# Binder Mutations against a DoxX Family Protein

Target, a DoxX family protein from Pseudomonadota: MSSDRMARYAPLLLRVLLGSLFLAHLYWKFAMLPGGLPRWWAGFATNGYPAFVPWYVFSAELAGALLLIPGIGTRWVSLYALPMMLGATQFWAVRKGFYFTGAGAELPLVWSCLLVLQAMLGDGPYRLRGGNGA

Starting design, a 92-residue minibinder: KIRIIIEIIREIREAKEKLEEIKEKIKELKEMVEEAETIKEYIEIADMASELAEEAEEIARRVANNKELREEALREAFKAYLLLDTVQRMII

Predicted complex (target, then binder):
Amino acid sequence: MSSDRMARYAPLLLRVLLGSLFLAHLYWKFAMLPGGLPRWWAGFATNGYPAFVPWYVFSAELAGALLLIPGIGTRWVSLYALPMMLGATQFWAVRKGFYFTGAGAELPLVWSCLLVLQAMLGDGPYRLRGGNGA
Amino acid sequence: KIRIIIEIIREIREAKEKLEEIKEKIKELKEMVEEAETIKEYIEIADMASELAEEAEEIARRVANNKELREEALREAFKAYLLLDTVQRMII
Repeated sequence: MSSDRMARYAPLLLRVLLGSLFLAHLYWKFAMLPGGLPRWWAGFATNGYPAFVPWYVFSAELAGALLLIPGIGTRWVSLYALPMMLGATQFWAVRKGFYFTGAGAELPLVWSCLLVLQAMLGDGPYRLRGGNGA
Repeated sequence: KIRIIIEIIREIREAKEKLEEIKEKIKELKEMVEEAETIKEYIEIADMASELAEEAEEIARRVANNKELREEALREAFKAYLLLDTVQRMII
């Protein structure tokens, strides 16, 4: 099948896309958010979240930023980050509905779907390390 | 003919005035994002950003034939959508 070559590279493209997006969001917390990471982290306590929440969110973004592009444990990183994006999806869907232009959950939902897809596809070619057990 | 030209000039002037108001409100909203701490504040900013983006898009549609003003209005809509995205991510 002449399309098999293109299908082989789809997991690579998705992995690089998601890894780059996580990197961009992590960069925002360090470099662009006024007050930086300390402000972001402290905000969870101010809003009544348990201490593990900012730890989880930060570690998921860091894992995505560092591990997805090289192809290290792509399936498990995607599954680890998925609850974060599902939580964001639920938060905004209940409050603002679906459409992005109305502050809805459109983007976090798309992110959630992409993470599920990445978990289904695995590392793809050009990985640095086979992190999957099966 | 002359009536059409007069109306075009009025539309352009009105669009410029509204766009300057939108620019000022976006500047104020950026300052609010910098100082926001609570979930309630983030939700308010998201609502304001969504409204400003819709207003800027409406201006872009009204002045579709004026490329410079249309691009300026779309640029402001994009800025508002970036603020919306920013506050949505603060919550997760």

Every structure and binding effect described here is computed, and however plausible, none has been measured.

## Step 1: A36Y, Q88M and R89S

For A36Y, Q88M and R89S together on this binder, the prediction is looser binding to the target. The working design stays as it is. A36, in the loop after helix 1, makes a backbone hydrogen bond to the target's R39. On helix 3, Q88 packs against the target's W92 and A103, and its side chain hydrogen-bonds to the backbone of A103 and G104; neighbouring R89 only grazes H25 and W40. The mutant complex is not modelled reliably enough to read new contacts. One likely cost is at position 88, where methionine cannot replace glutamine's side-chain hydrogen bonds.

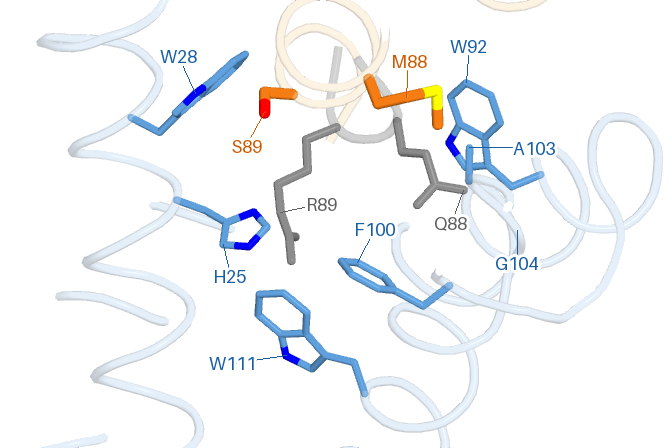
Close-up of Q88M and R89S, old side chains in gray and new ones in orange, with target residues including H25, W28, W92, A103 and G104 in blue. Only one of the repeated predictions is pictured each time, with dashes for its possible hydrogen bonds; the text follows the consensus of the predictions, so the two can differ.

## Step 2: Y81L, L84H and R89W

Provided Y81L, L84H and R89W are present, the binder's hold on the target is expected to loosen. None of the three is kept. All sit on helix 3, where Y81 packs on the target's T101, L84 on F100 and A103, and R89 lies at the edge of H25 and W40. The model gives no dependable placement for the replacements. Histidine is more polar than leucine, so it probably suits the greasy contact with F100 less well, though the three changes cannot be separated.

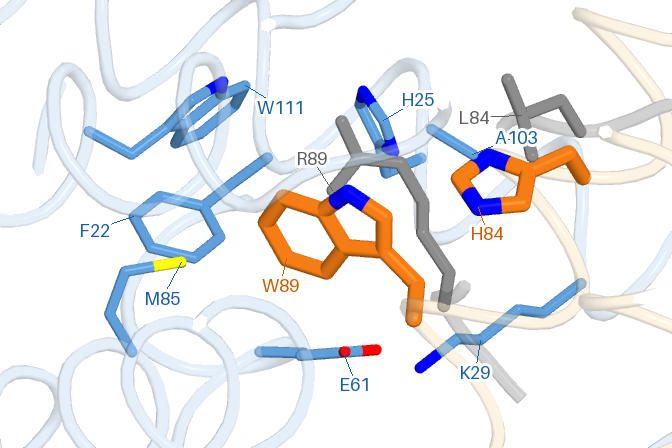
Close-up of L84H and R89W, with target residues including H25, K29, M85, A103 and W111.

## Step 3: I39W, Q88F and R89H

I39W, Q88F and R89H, compared with the working design, are predicted to reduce affinity for the target. The working design is unchanged. I39, at the start of helix 2, packs among the target's N47, Y49 and F91 and makes a backbone hydrogen bond to N47. The new complex is too uncertain to show what becomes of these contacts. Tryptophan is much larger than isoleucine and may not fit the same space, while Q88F removes a side chain that hydrogen-bonds to A103 and G104.

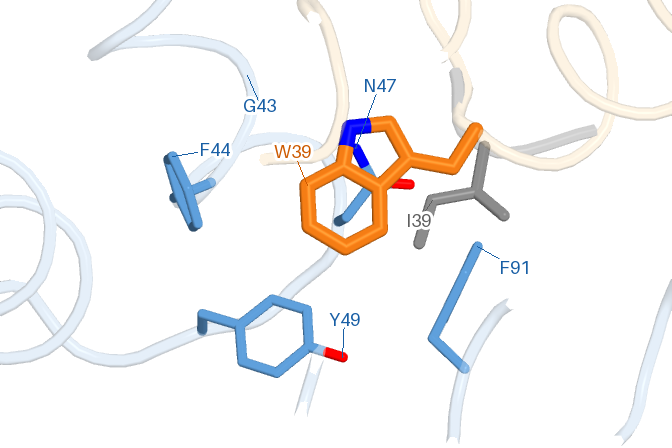
Close-up of I39W, with the target's G43, F44, N47, Y49 and F91.

## Step 4: L84Y

For L84Y on this binder, the prediction is looser binding to the target. Leucine therefore stays at position 84. This mutation stands alone, so the loss belongs to it. L84 packs on the target's F100 and A103 from helix 3; with tyrosine, the modelled interface is no longer well defined. Tyrosine is bulkier and carries a polar hydroxyl, and either feature could disturb a snug, greasy contact.

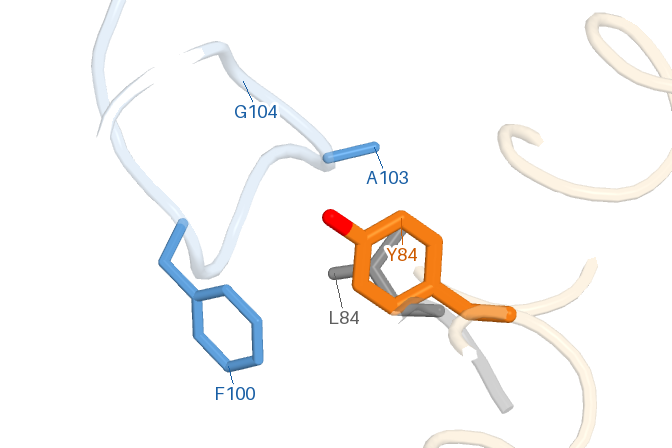
Close-up of L84Y, with the target's F100, A103 and G104.

## Step 5: E35K, I39S and R89H

Provided E35K, I39S and R89H are present, the binder's hold on the target is expected to loosen. All three are dropped. E35, near the end of helix 1, comes only marginally close to the target's R39, whereas I39 is well packed on N47, Y49 and F91. No trustworthy arrangement emerges for the mutant. Serine is small and polar, so it probably cannot fill isoleucine's place beside Y49 and F91; E35K also puts a positive charge near R39.

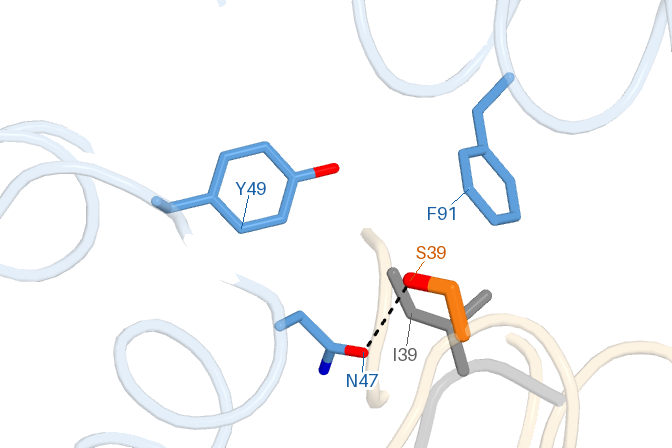
Close-up of I39S, with the target's N47, Y49 and F91.

## Step 6: E34P, A46G and S50G

E34P, A46G and S50G, compared with the working design, are predicted to reduce affinity for the target. The working design carries on without them. In helix 1, E34 packs on the target's P34 and makes a backbone hydrogen bond to R39. In helix 2, A46 packs on W92, and the side chain of S50 hydrogen-bonds to the backbone of T101. The mutant's contacts cannot be read with confidence. Proline and glycine both tend to weaken helices, which may be the shared problem.

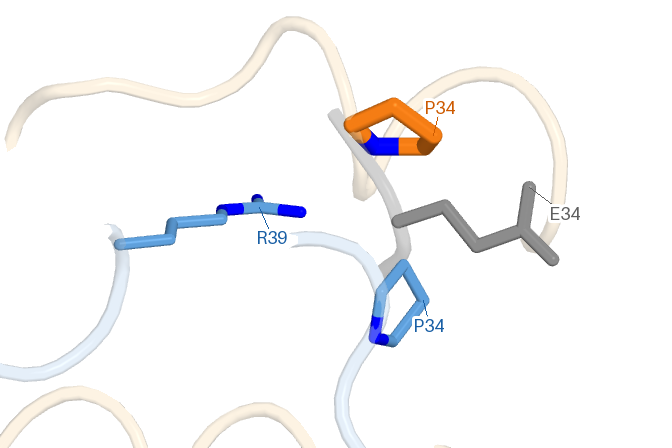
Close-up of E34P, with the target's P34 and R39.

## Step 7: S50T, Y81L and R89K

For S50T, Y81L and R89K together on this binder, the prediction is much tighter binding to the target. All three enter the working design. T50 keeps the side-chain hydrogen bond to the backbone of the target's T101, and L81 still packs on T101. The clearest gain is at position 89, where lysine packs on H25 and W28, which arginine did not. Elsewhere, A46 loses its packing on W92 and I92 its packing on M85. Lysine's slimmer end may settle more easily here, but the credit remains shared among three mutations.

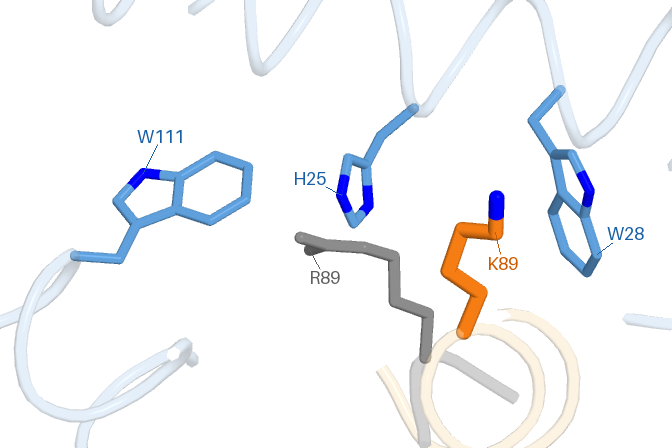
Close-up of R89K, with the target's H25, W28 and W111.

## Step 8: E34L, L84A and K89N

Provided E34L, L84A and K89N are present, the binder's hold on the target is expected to loosen greatly. The working design keeps E34, L84 and K89. Before the change, E34 packs on the target's P34, L84 on T101 and A103, and K89 on H25 and W28. Afterwards the predicted complex is too vague to interpret. Alanine and asparagine are both shorter than the residues they replace, so lost reach on helix 3 is a reasonable suspicion.

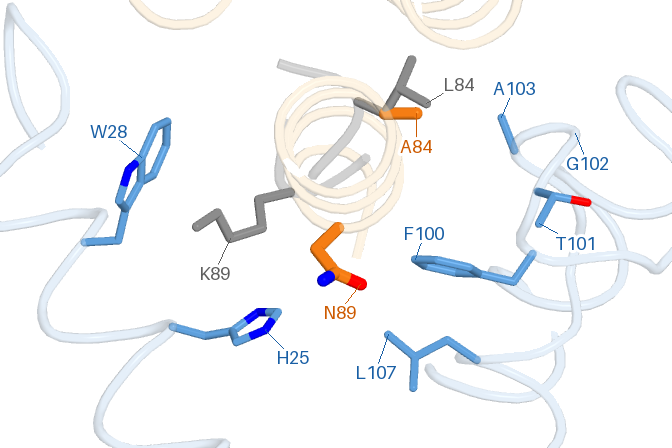
Close-up of L84A and K89N, with target residues including H25, W28, F100, T101 and A103.

## Step 9: T38R, I39V and D47L

T38R, I39V and D47L, compared with the working design, are predicted to reduce affinity for the target sharply. None is carried forward. T38, in the loop before helix 2, lightly brushes the target's T46 and N47; I39 packs on N47, Y49 and F91; and D47 forms a salt bridge with K96. The mutant interface is left unresolved. Leucine has no charge with which to pair with K96, a likely part of the loss, although the other two mutations may contribute.

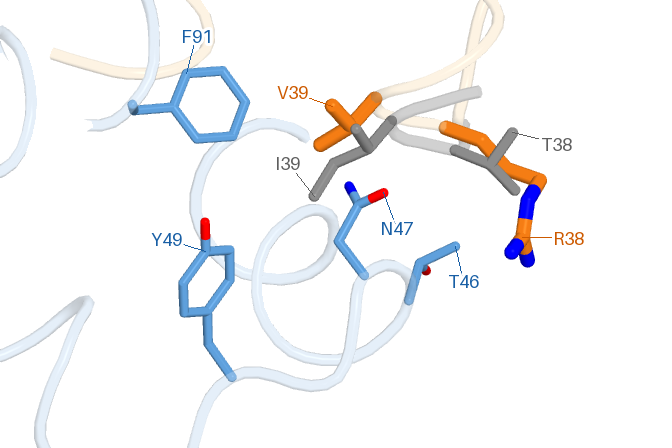
Close-up of T38R and I39V, with the target's T46, N47, Y49 and F91.

## Step 10: Y42H, L81I and I92V

For Y42H, L81I and I92V together on this binder, the prediction is binding much like that of the working design, which stays in place. Y42, on helix 2, hardly meets the target's R39, and H42 has no lasting contact. I81 packs on F100 instead of T101. In the loop after helix 3, V92 still packs on A88, adds M84 and gains a backbone hydrogen bond to K29, while L84 also reaches G102. Positions 81 and 92 stay greasy, which may be why so little changes overall.

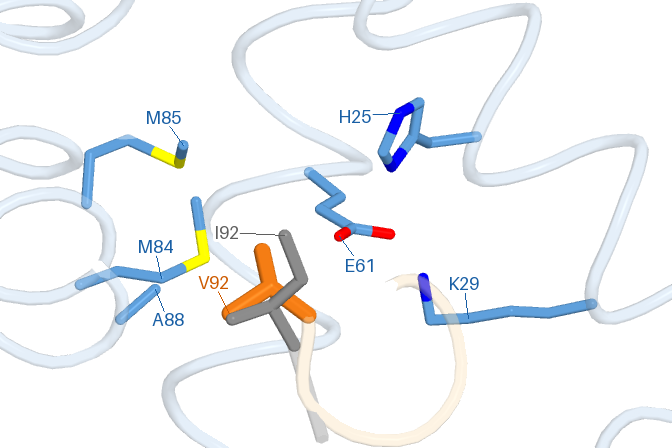
Close-up of I92V, with target residues including H25, K29, M84, M85 and A88.

## Step 11: V33S, L81M and K89H

Provided V33S, L81M and K89H are present, the binder's hold on the target is expected to loosen greatly. All three are set aside. S33, on helix 1, keeps the backbone hydrogen bond to the target's R39, and H89 still packs on H25 and W28. M81, however, loses T101, as does T50, and D85 no longer packs on F100. The weakened grip around T101 may explain the result, but no single mutation can be blamed.

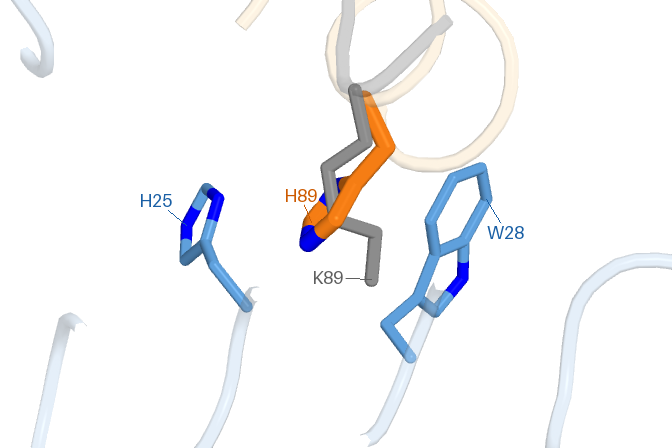
Close-up of K89H, with the target's H25 and W28.

## Step 12: I92W

I92W, compared with the working design, is predicted to enhance affinity for the target. It is carried forward, and as a lone mutation it earns the gain itself. I92 packs only on the target's A88. W92 packs on H25, M85, A88, P108 and W111, and adds a backbone hydrogen bond to K29; nearby on helix 2, I43 picks up K96. A large aromatic side chain probably suits this mostly greasy, partly aromatic pocket.

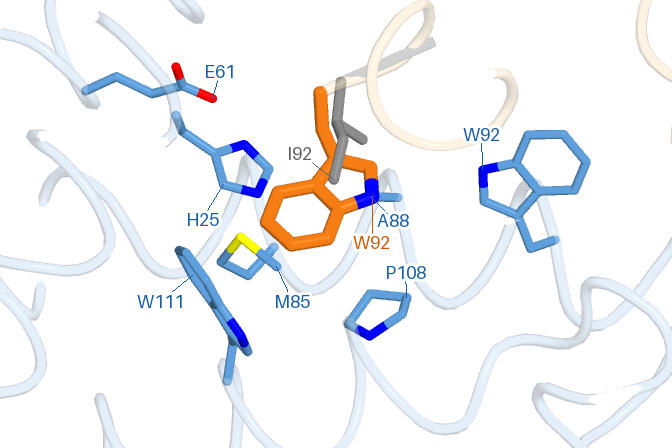
Close-up of I92W, with target residues including H25, M85, A88, P108 and W111.

## Step 13: A46I

For A46I on this binder, the prediction is looser binding to the target. Alanine stays. A46 lies only lightly against the target's K96 and A103, and I46 packs on both and on W92. In exchange, the binder's I43 loses W92 and K96, and I39 loses Y49. The larger side chain seems to gain its own contacts at its neighbours' expense.

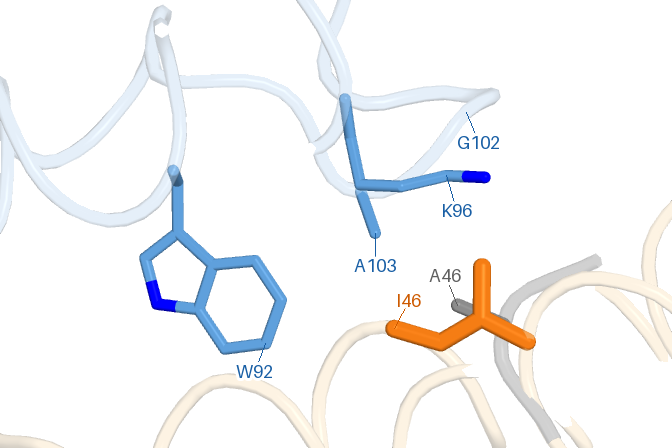
Close-up of A46I, with the target's W92, K96, G102 and A103.

## Step 14: A36M, E54Q and L81Y

Provided A36M, E54Q and L81Y are present, the binder's hold on the target is expected to tighten. All three join the working design, and position 81 returns to its starting tyrosine. M36 keeps the backbone hydrogen bond to the target's R39, Y81 packs on T101 as leucine did, and residue 54, on helix 2, has no steady contact either way. V87 gains packing on W92, while I39 loses Y49. These small shifts do not clearly explain the gain, or show which mutation brings it.

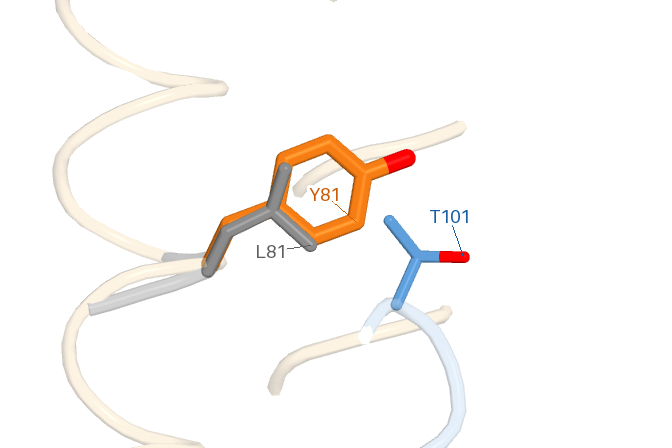
Close-up of L81Y, with the target's T101.

## Step 15: T38V, L84K and K89N

T38V, L84K and K89N, compared with the working design, are predicted to reduce affinity for the target severely. The working design is retained. By now L84 packs on the target's F100, T101, G102 and A103, and K89 packs on H25 and W28 with a backbone hydrogen bond to W40; T38 remains peripheral. The mutant yields no clear interface. Placing a charged lysine where leucine makes greasy contacts is a probable cost, though not an isolated one.

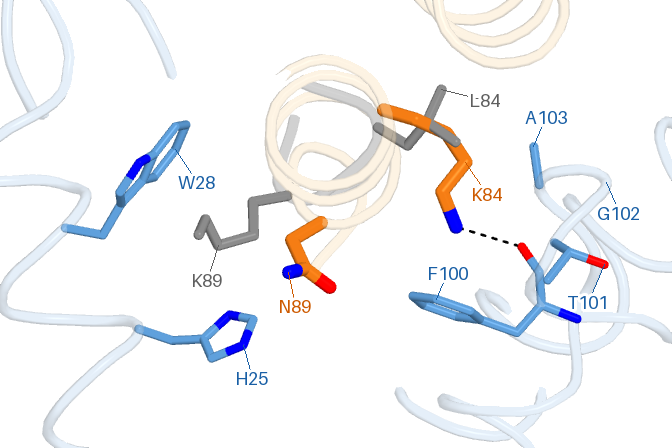
Close-up of L84K and K89N, with target residues including H25, W28, F100, T101 and A103.

## Step 16: E37R

For E37R on this binder, the prediction is binding much like that of the working design, which keeps E37. This loop residue makes a backbone hydrogen bond to the target's N47, and R37 preserves it. The new side chain also packs on R39, but brings one positive charge close to another. Repulsion may cancel what the packing adds.

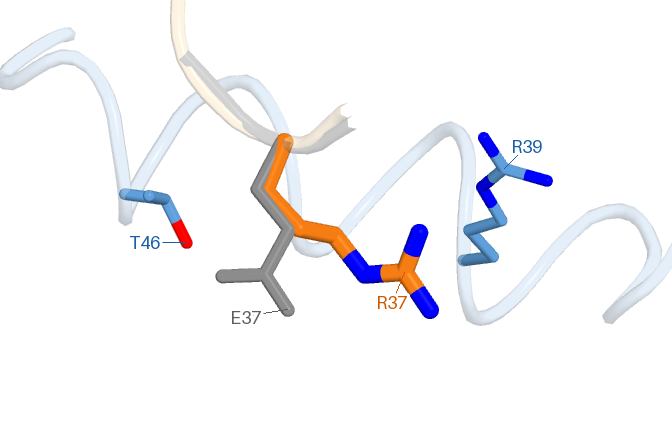
Close-up of E37R, with the target's R39 and T46.

## Step 17: E34Q

Provided E34Q is present, the binder's hold on the target is expected to stay the same. The working design keeps E34. The backbone hydrogen bond to the target's R39 survives, and Q34 also packs on P34. Glutamine is close to glutamate in size, so losing the charge appears to matter little here.

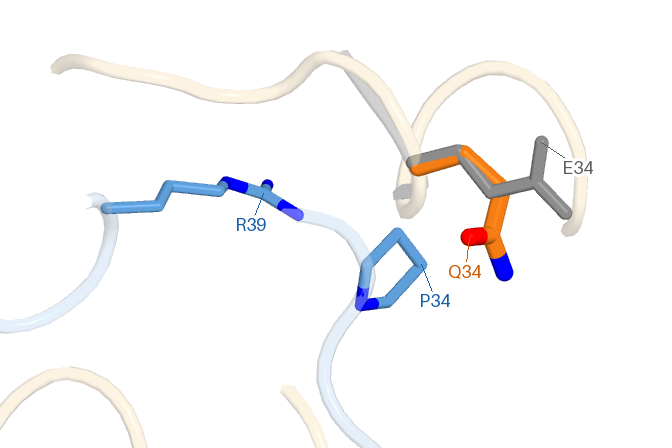
Close-up of E34Q, with the target's P34 and R39.

## The Final Design

The best design is the one reached with A36M, E54Q and L81Y. It differs from the start by A36M, S50T, E54Q, R89K and I92W, and is predicted to bind far more tightly.

Final design: KIRIIIEIIREIREAKEKLEEIKEKIKELKEMVEEMETIKEYIEIADMATELAQEAEEIARRVANNKELREEALREAFKAYLLLDTVQKMIW

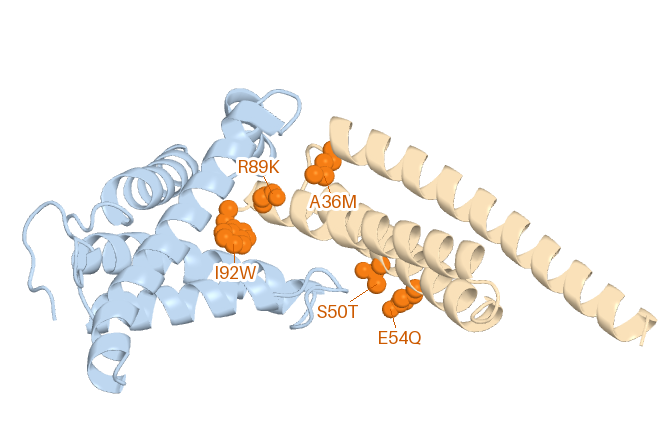
The whole final complex, with the target in pale blue, the binder in pale orange and the side chains that differ from the start as orange spheres.

## What This Target Wants from a Binder

The predictions favor a large aromatic residue at position 92, where tryptophan alone improves on isoleucine by reaching H25, M85, A88, P108 and W111 of the target. They also favor leucine at 84, against F100 to A103: tyrosine alone weakens binding, and histidine, alanine and lysine all appear in losing groups. Position 46 should stay small, since isoleucine there disturbs its neighbours.

Other preferences are less certain, because the mutations came in groups. Lysine at 89 looks best beside H25 and W28; arginine makes poorer contact, and serine, tryptophan, histidine and asparagine occur only in losing groups. Isoleucine at 39, glutamine at 88 and aspartate at 47 are also worth keeping, for greasy packing, side-chain hydrogen bonds and a salt bridge with K96 respectively. Serine or threonine at 50 can hydrogen-bond to the backbone of T101, which glycine cannot. Position 81 accepts tyrosine, leucine or isoleucine.

Along the end of helix 1 and the following loop, backbone hydrogen bonds to the target's R39 and N47 do much of the work, so side chains at 34 and 37 have some freedom. Proline at 34 is still best avoided, as are polar or charged replacements in the greasy contacts at 39 and 84.